# Designing a nanobody against ferrous iron transport protein A

The target was ferrous iron transport protein A from Gemmataceae: MVLPLDMLQAGEWGEVAEIAGQSPLLQRLAEMGLRTGCRIRMVQPGTPCLLDLGGCKLCLRADDCSHIYVRVVSPCNR

The starting nanobody, numbered sequentially along its chain, was: QVQLVESGGGLVQAGGSLRLSCAVSGRISSKYFLGWFRQAPGKEREFVATILWAIDSTLYADSVKGRFTISRDTAKNMVFLQMNSLKIEDTALYYCAVIKAGSYRGLTDSRSVAYWGQGTQVTVSS

Predicted starting complex, target first:
């Protein structure tokens, strides 16, 4: 199931399925590796969202976070 | 702000099919889910199916998976539920819903529903 990234709870992982936005920040993050197929972890949902991308923590506004769509990755997988 | 009007309910024999429609008035955020809940007599409302308004991403209750199909037409502001292979236990009042959940787990929780329709009755006879 694909859902907006900001619907993940703390500690949940998502695999990026689609980025539906035209924010300059989202475009810059795509150039840095935020793209389809990458794994991202929700550290703390809210306004703003705190995320973990490849070991780097990122702070995004809720508007930007909600335009990133992910598949929920099974939490039972190690 | 948002109003939901269901139609398409009725009486059908077991094994038959029905198609429910939900007309949505007002603006729907691209991040909202639209869906269906149902309530049988003497039971609480239970989740049936939901679809993300922005992209065609769906979730079904286990009891209806493979038999029901949710769809949407964003140009007409409508949501549909195609119900096939109906069983007597599918008899219920079916509600269209706009779901404003803060998390994935809230998508199936009736407390996450921001707007309800009036309901349309589906009765499955043997």
């Amino acid at each position: 199931m694909v859902l907006p990234l900001d619907m993940l709870q703390a500690g949940e992982w998502g695999e990026v399925a689609e980025i539906a936005g035209q924010s300059p920040l989202l475009q810059r993050l795509a150039e840095m590796g935020l793209r389809t197929g990458c794994r991202i972890r929700m550290v703390q949902p809210g306004t703003p969202c705190l995320l973990d991308l490849g070991g780097c923590k990122l702070c995004l506004r809720a508007d930007d976070c909600s335009h990133i769509y992910v598949r929920v990755v099974s939490p039972c997988n190690r | 702000q948002v109003q939901l009007v269901e139609s398409g309910g009725g009486l059908v024999q077991a094994g038959g099919s029905l198609r429910l429609s939900c007309a949505v008035s007002g603006r729907i955020s691209s991040k909202y889910f639209l869906g269906w809940f149902r309530q049988a007599p003497g039971k609480e409302r239970e989740f049936v199916a939901t679809i993300l308004w922005a992209i065609d991403s769906t979730l079904y209750a286990d009891s209806v998976k493979g038999r029901f199909t949710i769809s949407r037409d964003t140009a007409k502001n409508m949501v549909f539920l195609q119900m096939n292979s109906l069983k007597i236990e599918d008899t219920a009042l079916y509600y269209c819903a706009v779901i404003k959940a803060g998390s994935y787990r809230g998508l199936t929780d009736s407390r996450s529903v921001a707007y309800w329709g009036q309901g349309t009755q589906v009765t499955v006879s043997s």

Every structure and binding effect here was computed, with none measured in a laboratory.

## 1. Design F33R/A54V/I55L/L59Y

With F33R/A54V/I55L/L59Y, the binder's predicted hold on the target was weaker. Originally, Phe33 in CDR1 lay against the target's Met1 and Met7, while CDR2's Ala54, Ile55 and Leu59 covered target Tyr69, Val2 and Met1. The variant could not be placed reliably, so we can only suspect that a charge suited those methionines poorly. The starting sequence remained the working design.

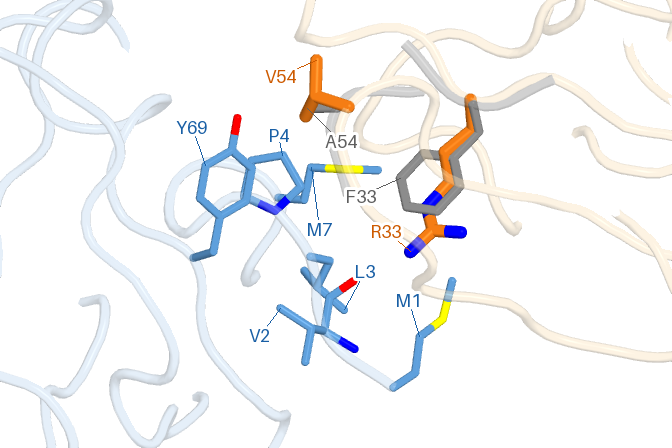
F33R/A54V is overlaid on the earlier pose near target Met1, Met7 and Tyr69, with old side chains gray, new ones orange and target residues blue. Here and below, any dashes link polar atoms that lie close in one sampled model; a bond that most other predictions lack is treated as absent in the text.

## 2. Design S57W/L59V/S103M/Y104I

S57W/L59V/S103M/Y104I was predicted to make the binder less potent than the working design. In CDR2, Ser57 had hydrogen-bonded to the target's Val2 backbone and Leu59 had met its Met1. In CDR3, Ser103 had touched target Gln9, and Tyr104 target Leu3 and Val72. No trustworthy pose emerged, though losing the serine hydroxyl was one plausible cost.

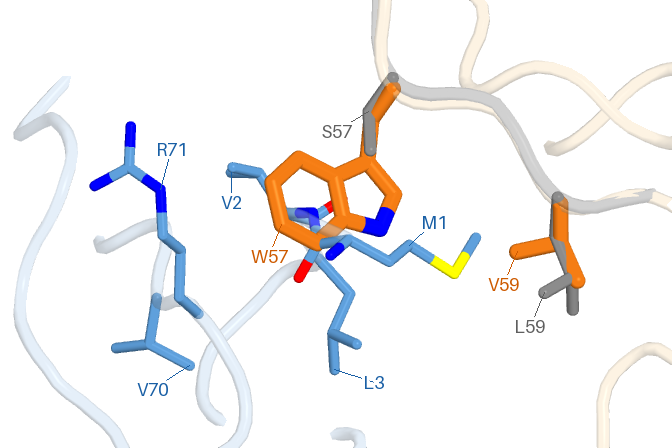
S57W/L59V is overlaid on the earlier pose beside target Met1, Val2 and Leu3.

## 3. Design S103W/Y104W

For S103W/Y104W, the computed verdict was strongly favorable. Trp103 kept the contact with target Gln9. Trp104 still covered target Leu3 and Val72, and now also lay against Met7, bonding to it backbone to backbone. Both tryptophans hydrogen-bonded to target Glu12, which lost its salt bridge to the binder's Arg105.

Why might that trade pay? An indole offers a broad nonpolar face and an NH donor, a good match for hydrophobic residues bordering a carboxylate. The pair entered the working design together.

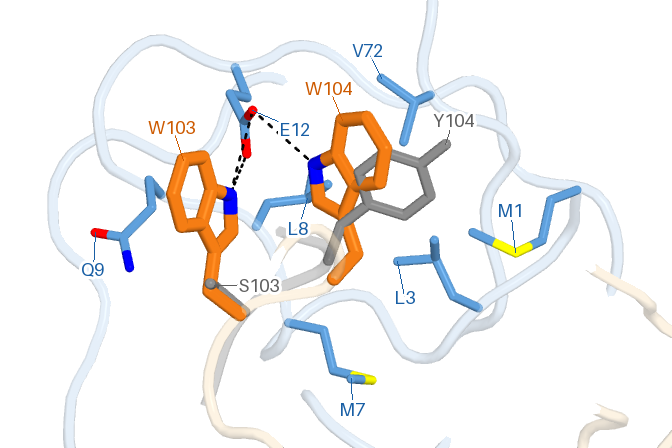
S103W/Y104W is shown with target Leu3, Met7, Gln9, Glu12 and Val72.

## 4. Design I55Y/T58M

I55Y/T58M was a predicted loss for binding. Ile55 had bridged the target's Val2 and Tyr69, whereas Tyr55 met Val2 and Glu18. The binder's Ala54 also came away from target Tyr69, and Met58, like the threonine before it, only grazed target Met1. Uncovering Tyr69 may have been the cost.

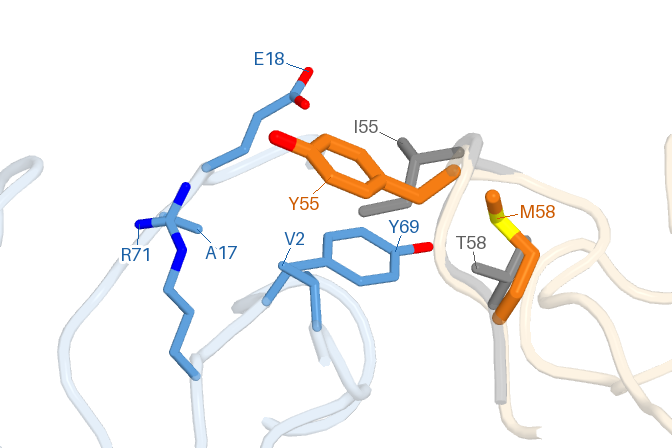
I55Y/T58M is shown near target Val2, Glu18 and Tyr69.

## 5. Design L59F/A101P

On L59F/A101P, the modelled binding call was much weaker than the working design. Phe59 kept leucine's contact with target Met1. In CDR3, Pro101 settled against target Met7, which alanine had only brushed, but the binder's Leu107 lost that same methionine. Proline restricts the backbone and may have reshaped the loop, though it was not tested alone.

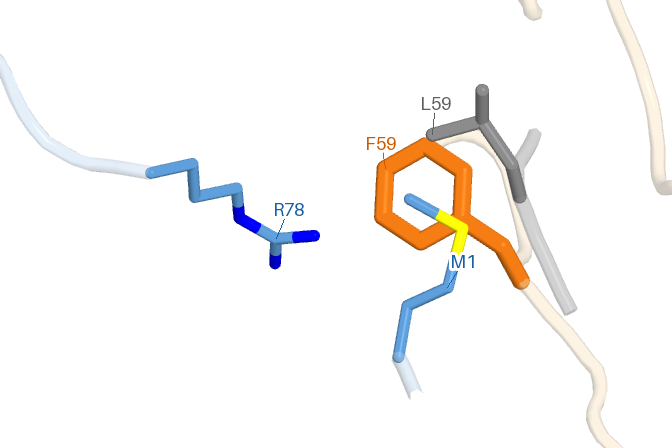
L59F is shown beside target Met1 and Arg78.

## 6. Design K31R/L52F/D56G/G102R

In the K31R/L52F/D56G/G102R variant, the predicted grip was stronger. In CDR1, Lys31 had skimmed the target's Pro4 and Ser66, while Arg31 rested on Pro4 and formed a salt bridge with Asp6. In CDR2, Phe52 kept leucine's partners, target Pro4 and Tyr69. Position 56 stayed off the target, and 102 remained marginal. Meanwhile, Trp103 gave up its bond to target Glu12 and gained Met7 and Pro45.

The salt bridge is an appealing explanation, but the edits came together, and all four joined the working design.

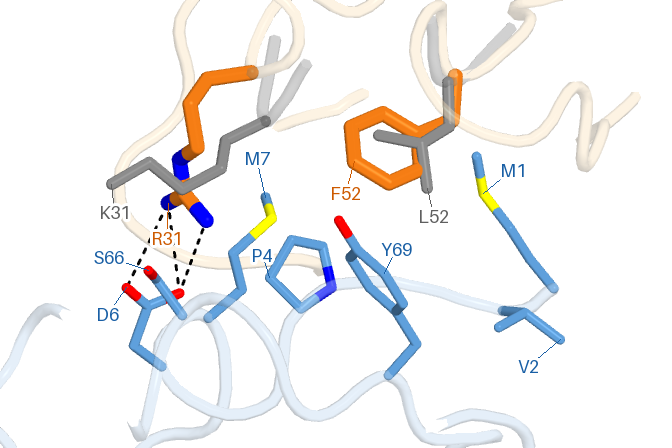
K31R/L52F is shown with target Pro4, Asp6, Ser66 and Tyr69.

## 7. Design F33S/S57E/R102L/L107Y

F33S/S57E/R102L/L107Y was expected to leave the binder far less potent. Phe33 and Leu107 had both covered the target's Met1 and Met7, Ser57 had bonded to its Val2 backbone, and Arg102 had made only glancing contact. The variant had no dependable pose. Removing a ring from the methionines and placing a charge beside a valine could both have hurt.

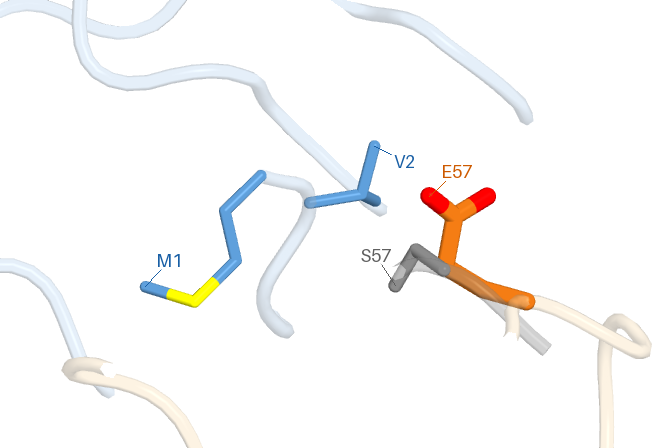
S57E is shown beside target Met1 and Val2.

## 8. Design R31M/S57G/T58L/W103L

Looking at R31M/S57G/T58L/W103L, the predicted verdict was strongly unfavorable. Thr58 had been peripheral, but the other edits removed the charge facing target Asp6, the hydroxyl beside target Val2, and the ring spanning target Met7, Leu8, Gln9 and Pro45. With the variant's placement uncertain, we could not divide the blame.

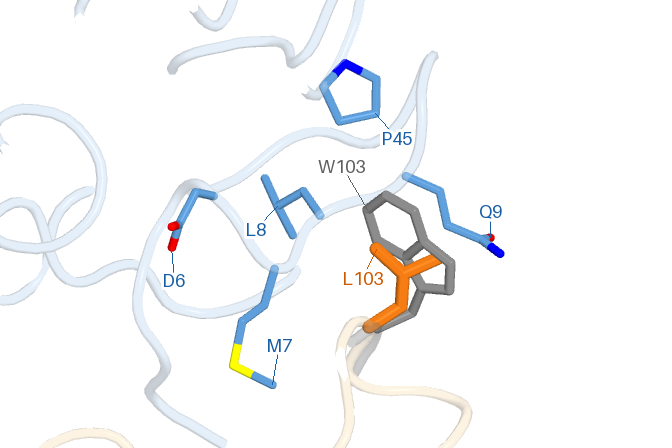
W103L is shown with target Met7, Leu8, Gln9 and Pro45.

## 9. Design F33S/L59I/W104Y/L107R

F33S/L59I/W104Y/L107R was a large computed loss for binding. Phe33, Leu59 and Leu107 had formed a nonpolar cover around the target's Met1, and Trp104 had stretched across its Leu3, Met7, Leu8, Glu12 and Val72. Again no convincing pose was found. Serine and arginine were probably poor partners for so hydrophobic a surface.

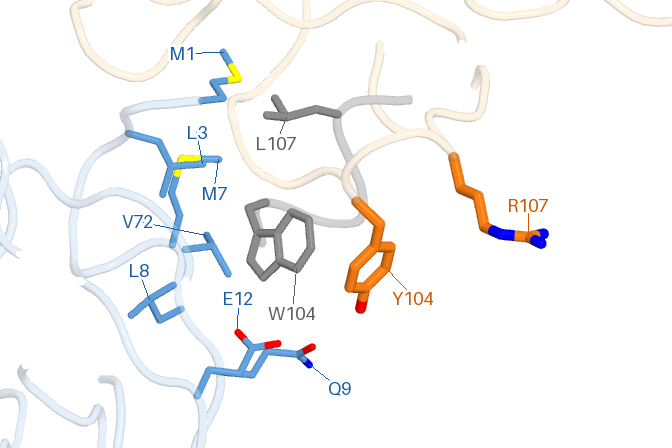
W104Y/L107R is overlaid on the earlier pose near target Met1, Leu3, Met7, Glu12 and Val72.

## 10. Design S57T/W103R

For S57T/W103R, the prediction was much weaker binding than the working design. Thr57 preserved the bond to the target's Val2 backbone and added contact with Met1, which the binder's Phe33 lost. Arg103 still reached target Met7, Gln9 and Pro45, but not Leu8. Notice how much contact survived: a flexible, charged chain may simply have replaced a flat ring poorly, although the threonine could also have contributed.

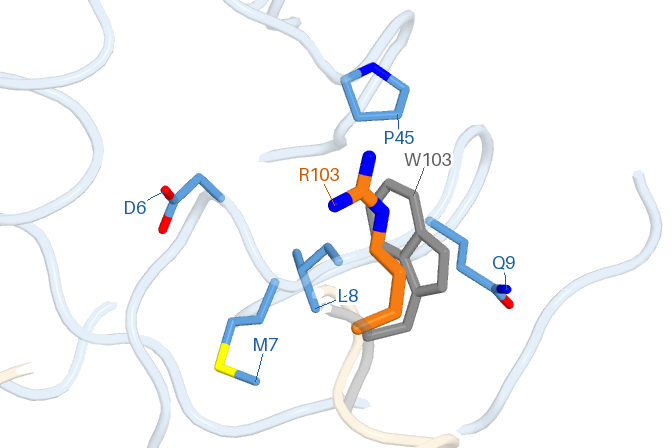
W103R is shown with target Met7, Leu8, Gln9 and Pro45.

## 11. Design Y32D/L34M/A54S/I55L

With Y32D/L34M/A54S/I55L, the modelled hold on the target was stronger. CDR1 positions 32 and 34 made no lasting contact before or after. Ser54 newly brushed target Tyr69, Leu55 kept Tyr69 while releasing Val2, and the binder's Ser57 picked up target Met1. These small shifts did not explain the gain. All four edits were carried forward, including I55L, which had also appeared in the weaker first design.

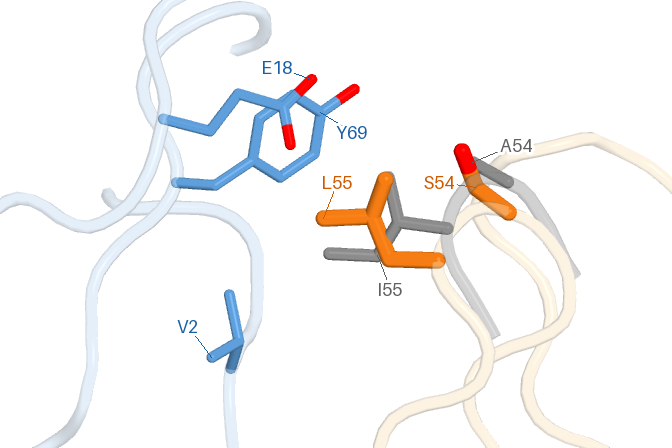
A54S/I55L is shown with target Val2, Glu18 and Tyr69.

## 12. Design S54Q/L107T

S54Q/L107T was predicted to render the binder less potent than the working design. Gln54 only skirted target Pro4 and Tyr69. Leu107 had rested on target Met7, but the shorter, more polar threonine made no stable contact. The binder's Phe33 also left Met7 and its Phe52 left Tyr69. Although Phe52 and Arg31 moved onto Met7, that apparently did not compensate.

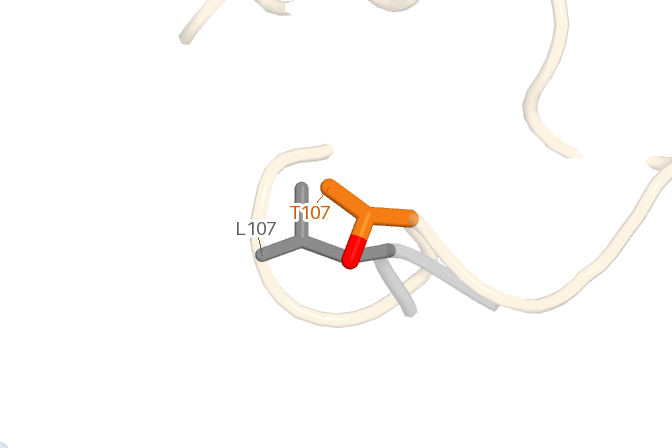
L107T is shown with the old binder overlaid on the new pose and no target residue close enough to draw.

## 13. Design L55V/A101P/W103S/W104Y

The computed verdict on L55V/A101P/W103S/W104Y was strongly unfavorable. Val55 touched target Val2 as well as Tyr69, and Pro101 again gained target Met7 as Leu107 lost it. The other two edits restored the starting residues: Ser103 kept only target Gln9, while Tyr104 kept the backbone bond to Met7 but lost Leu8 and Glu12. That fitted the earlier benefit of the tryptophan pair, with the proline as a possible further cost.

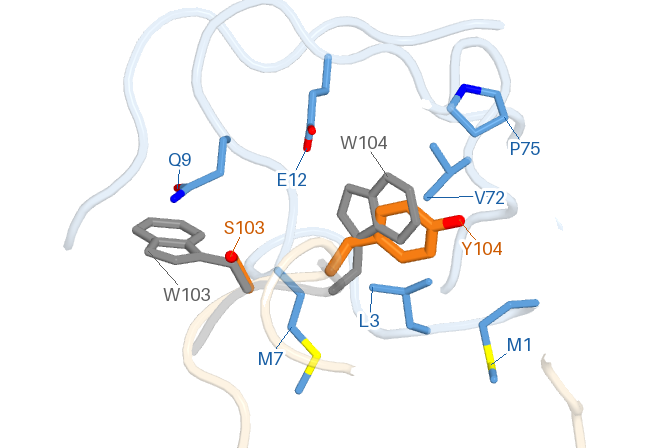
W103S/W104Y is shown with target Leu3, Met7, Gln9, Glu12 and Val72.

## 14. Design F52L/A101Y

F52L/A101Y was a large predicted loss for binding. Phe52 had lain across the target's Leu3, Pro4 and Tyr69, while Ala101 had hardly reached its Met7. The variant could not be positioned with confidence. Since leucine had served at 52 in earlier designs, crowding by Tyr101 was a reasonable but unproven suspect.

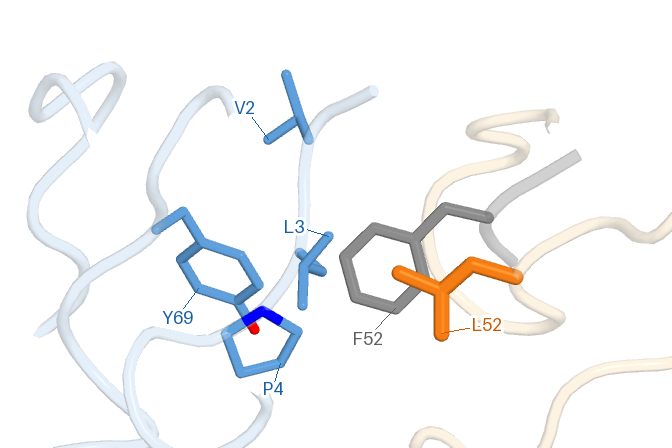
F52L is shown with target Leu3, Pro4 and Tyr69.

## 15. Design F33W/R102F

On F33W/R102F, the modelled call was far weaker binding. In the working design, Phe33 met the target's Met1 and Met7, and Arg102 by now hydrogen-bonded to its Asp6 backbone. We had no reliable new pose to inspect. Tryptophan may have been too bulky at 33, and a phenylalanine side chain at 102 could donate no hydrogen bond.

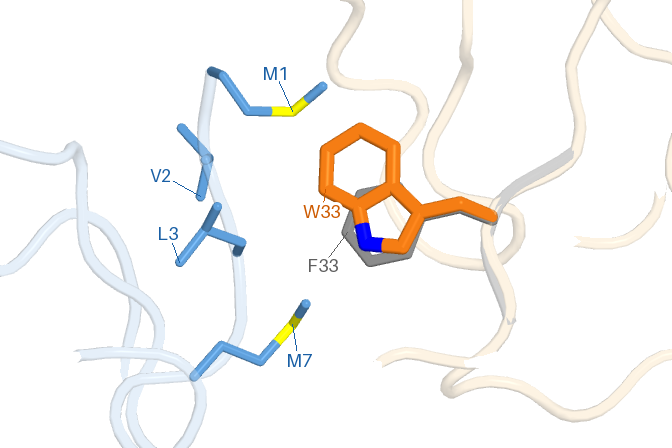
F33W is overlaid on the earlier pose near target Met1, Leu3 and Met7.

## 16. Design R102S/W103N

In the R102S/W103N variant, the predicted hold was much weaker. Neither new residue engaged the target consistently, so the bond to its Asp6 and the cover over its Met7, Leu8, Gln9 and Pro45 disappeared. Even the unedited Trp104 lost its backbone bond to target Met7. That suggested these larger side chains had helped seat the whole loop.

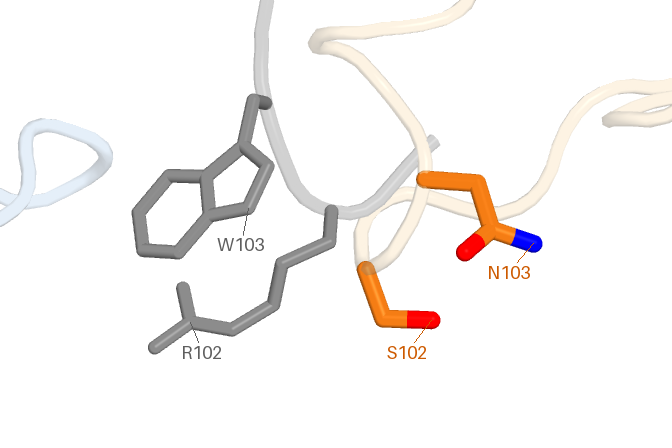
R102S/W103N is shown with the old binder overlaid on the new pose and no target residue close enough to draw.

## 17. Design L55I/R102G/W103N/W104Y

L55I/R102G/W103N/W104Y was expected to make the binder far less potent. Ile55 stayed on target Tyr69, and Tyr104 retained much of tryptophan's footprint, including the bond to target Glu12, though not the backbone bond to Met7. Gly102 lost the bond to target Asp6, Asn103 again found no partner, and Phe52 and Leu107 left target Tyr69 and Met7, respectively. Trimming the loop's side chains probably loosened more than the edited positions.

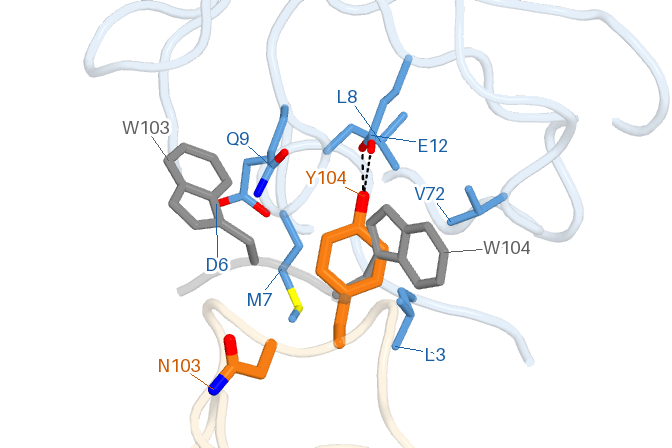
W103N/W104Y is shown with target Leu3, Met7, Leu8, Gln9, Glu12 and Val72.

## What this target wants from a binder

The best overall was design 11, predicted to bind far better than the start, with moderate confidence in its interface: QVQLVESGGGLVQAGGSLRLSCAVSGRISSRDFMGWFRQAPGKEREFVATIFWSLGSTLYADSVKGRFTISRDTAKNMVFLQMNSLKIEDTALYYCAVIKARWWRGLTDSRSVAYWGQGTQVTVSS

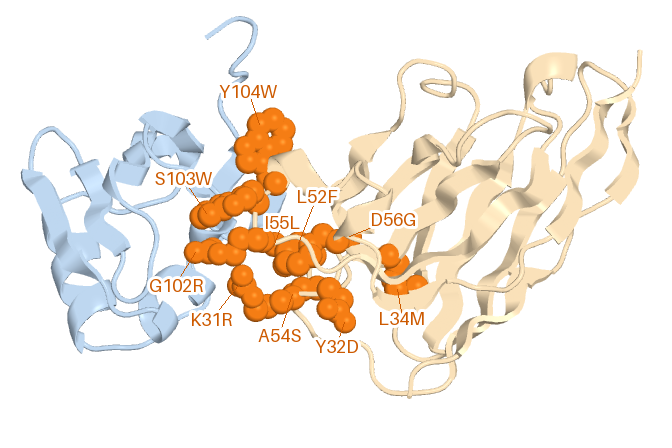
The final complex shows the target in pale blue, the binder in pale orange and side chains that differ from the start as orange spheres.

The predictions favored tryptophans at binder positions 103 and 104, the first spanning target Met7 through Gln9 and Pro45, the second covering Leu3, Met7, Leu8 and Val72 and bonding to Glu12. Around them, they favored nonpolar side chains: Phe33, Leu59 and Leu107 on the target's methionines, and Phe52 and Leu55 on its Tyr69. The preferred polar partners were Arg31 and Arg102 at target Asp6, and a small hydroxyl at 57 for the target's Val2 backbone.

They disfavored designs that replaced either tryptophan, put polar or charged residues at 33 or 107, enlarged 33, or placed proline or tyrosine at 101. Because every design combined edits, these preferences are firmer for the combinations than for any single residue.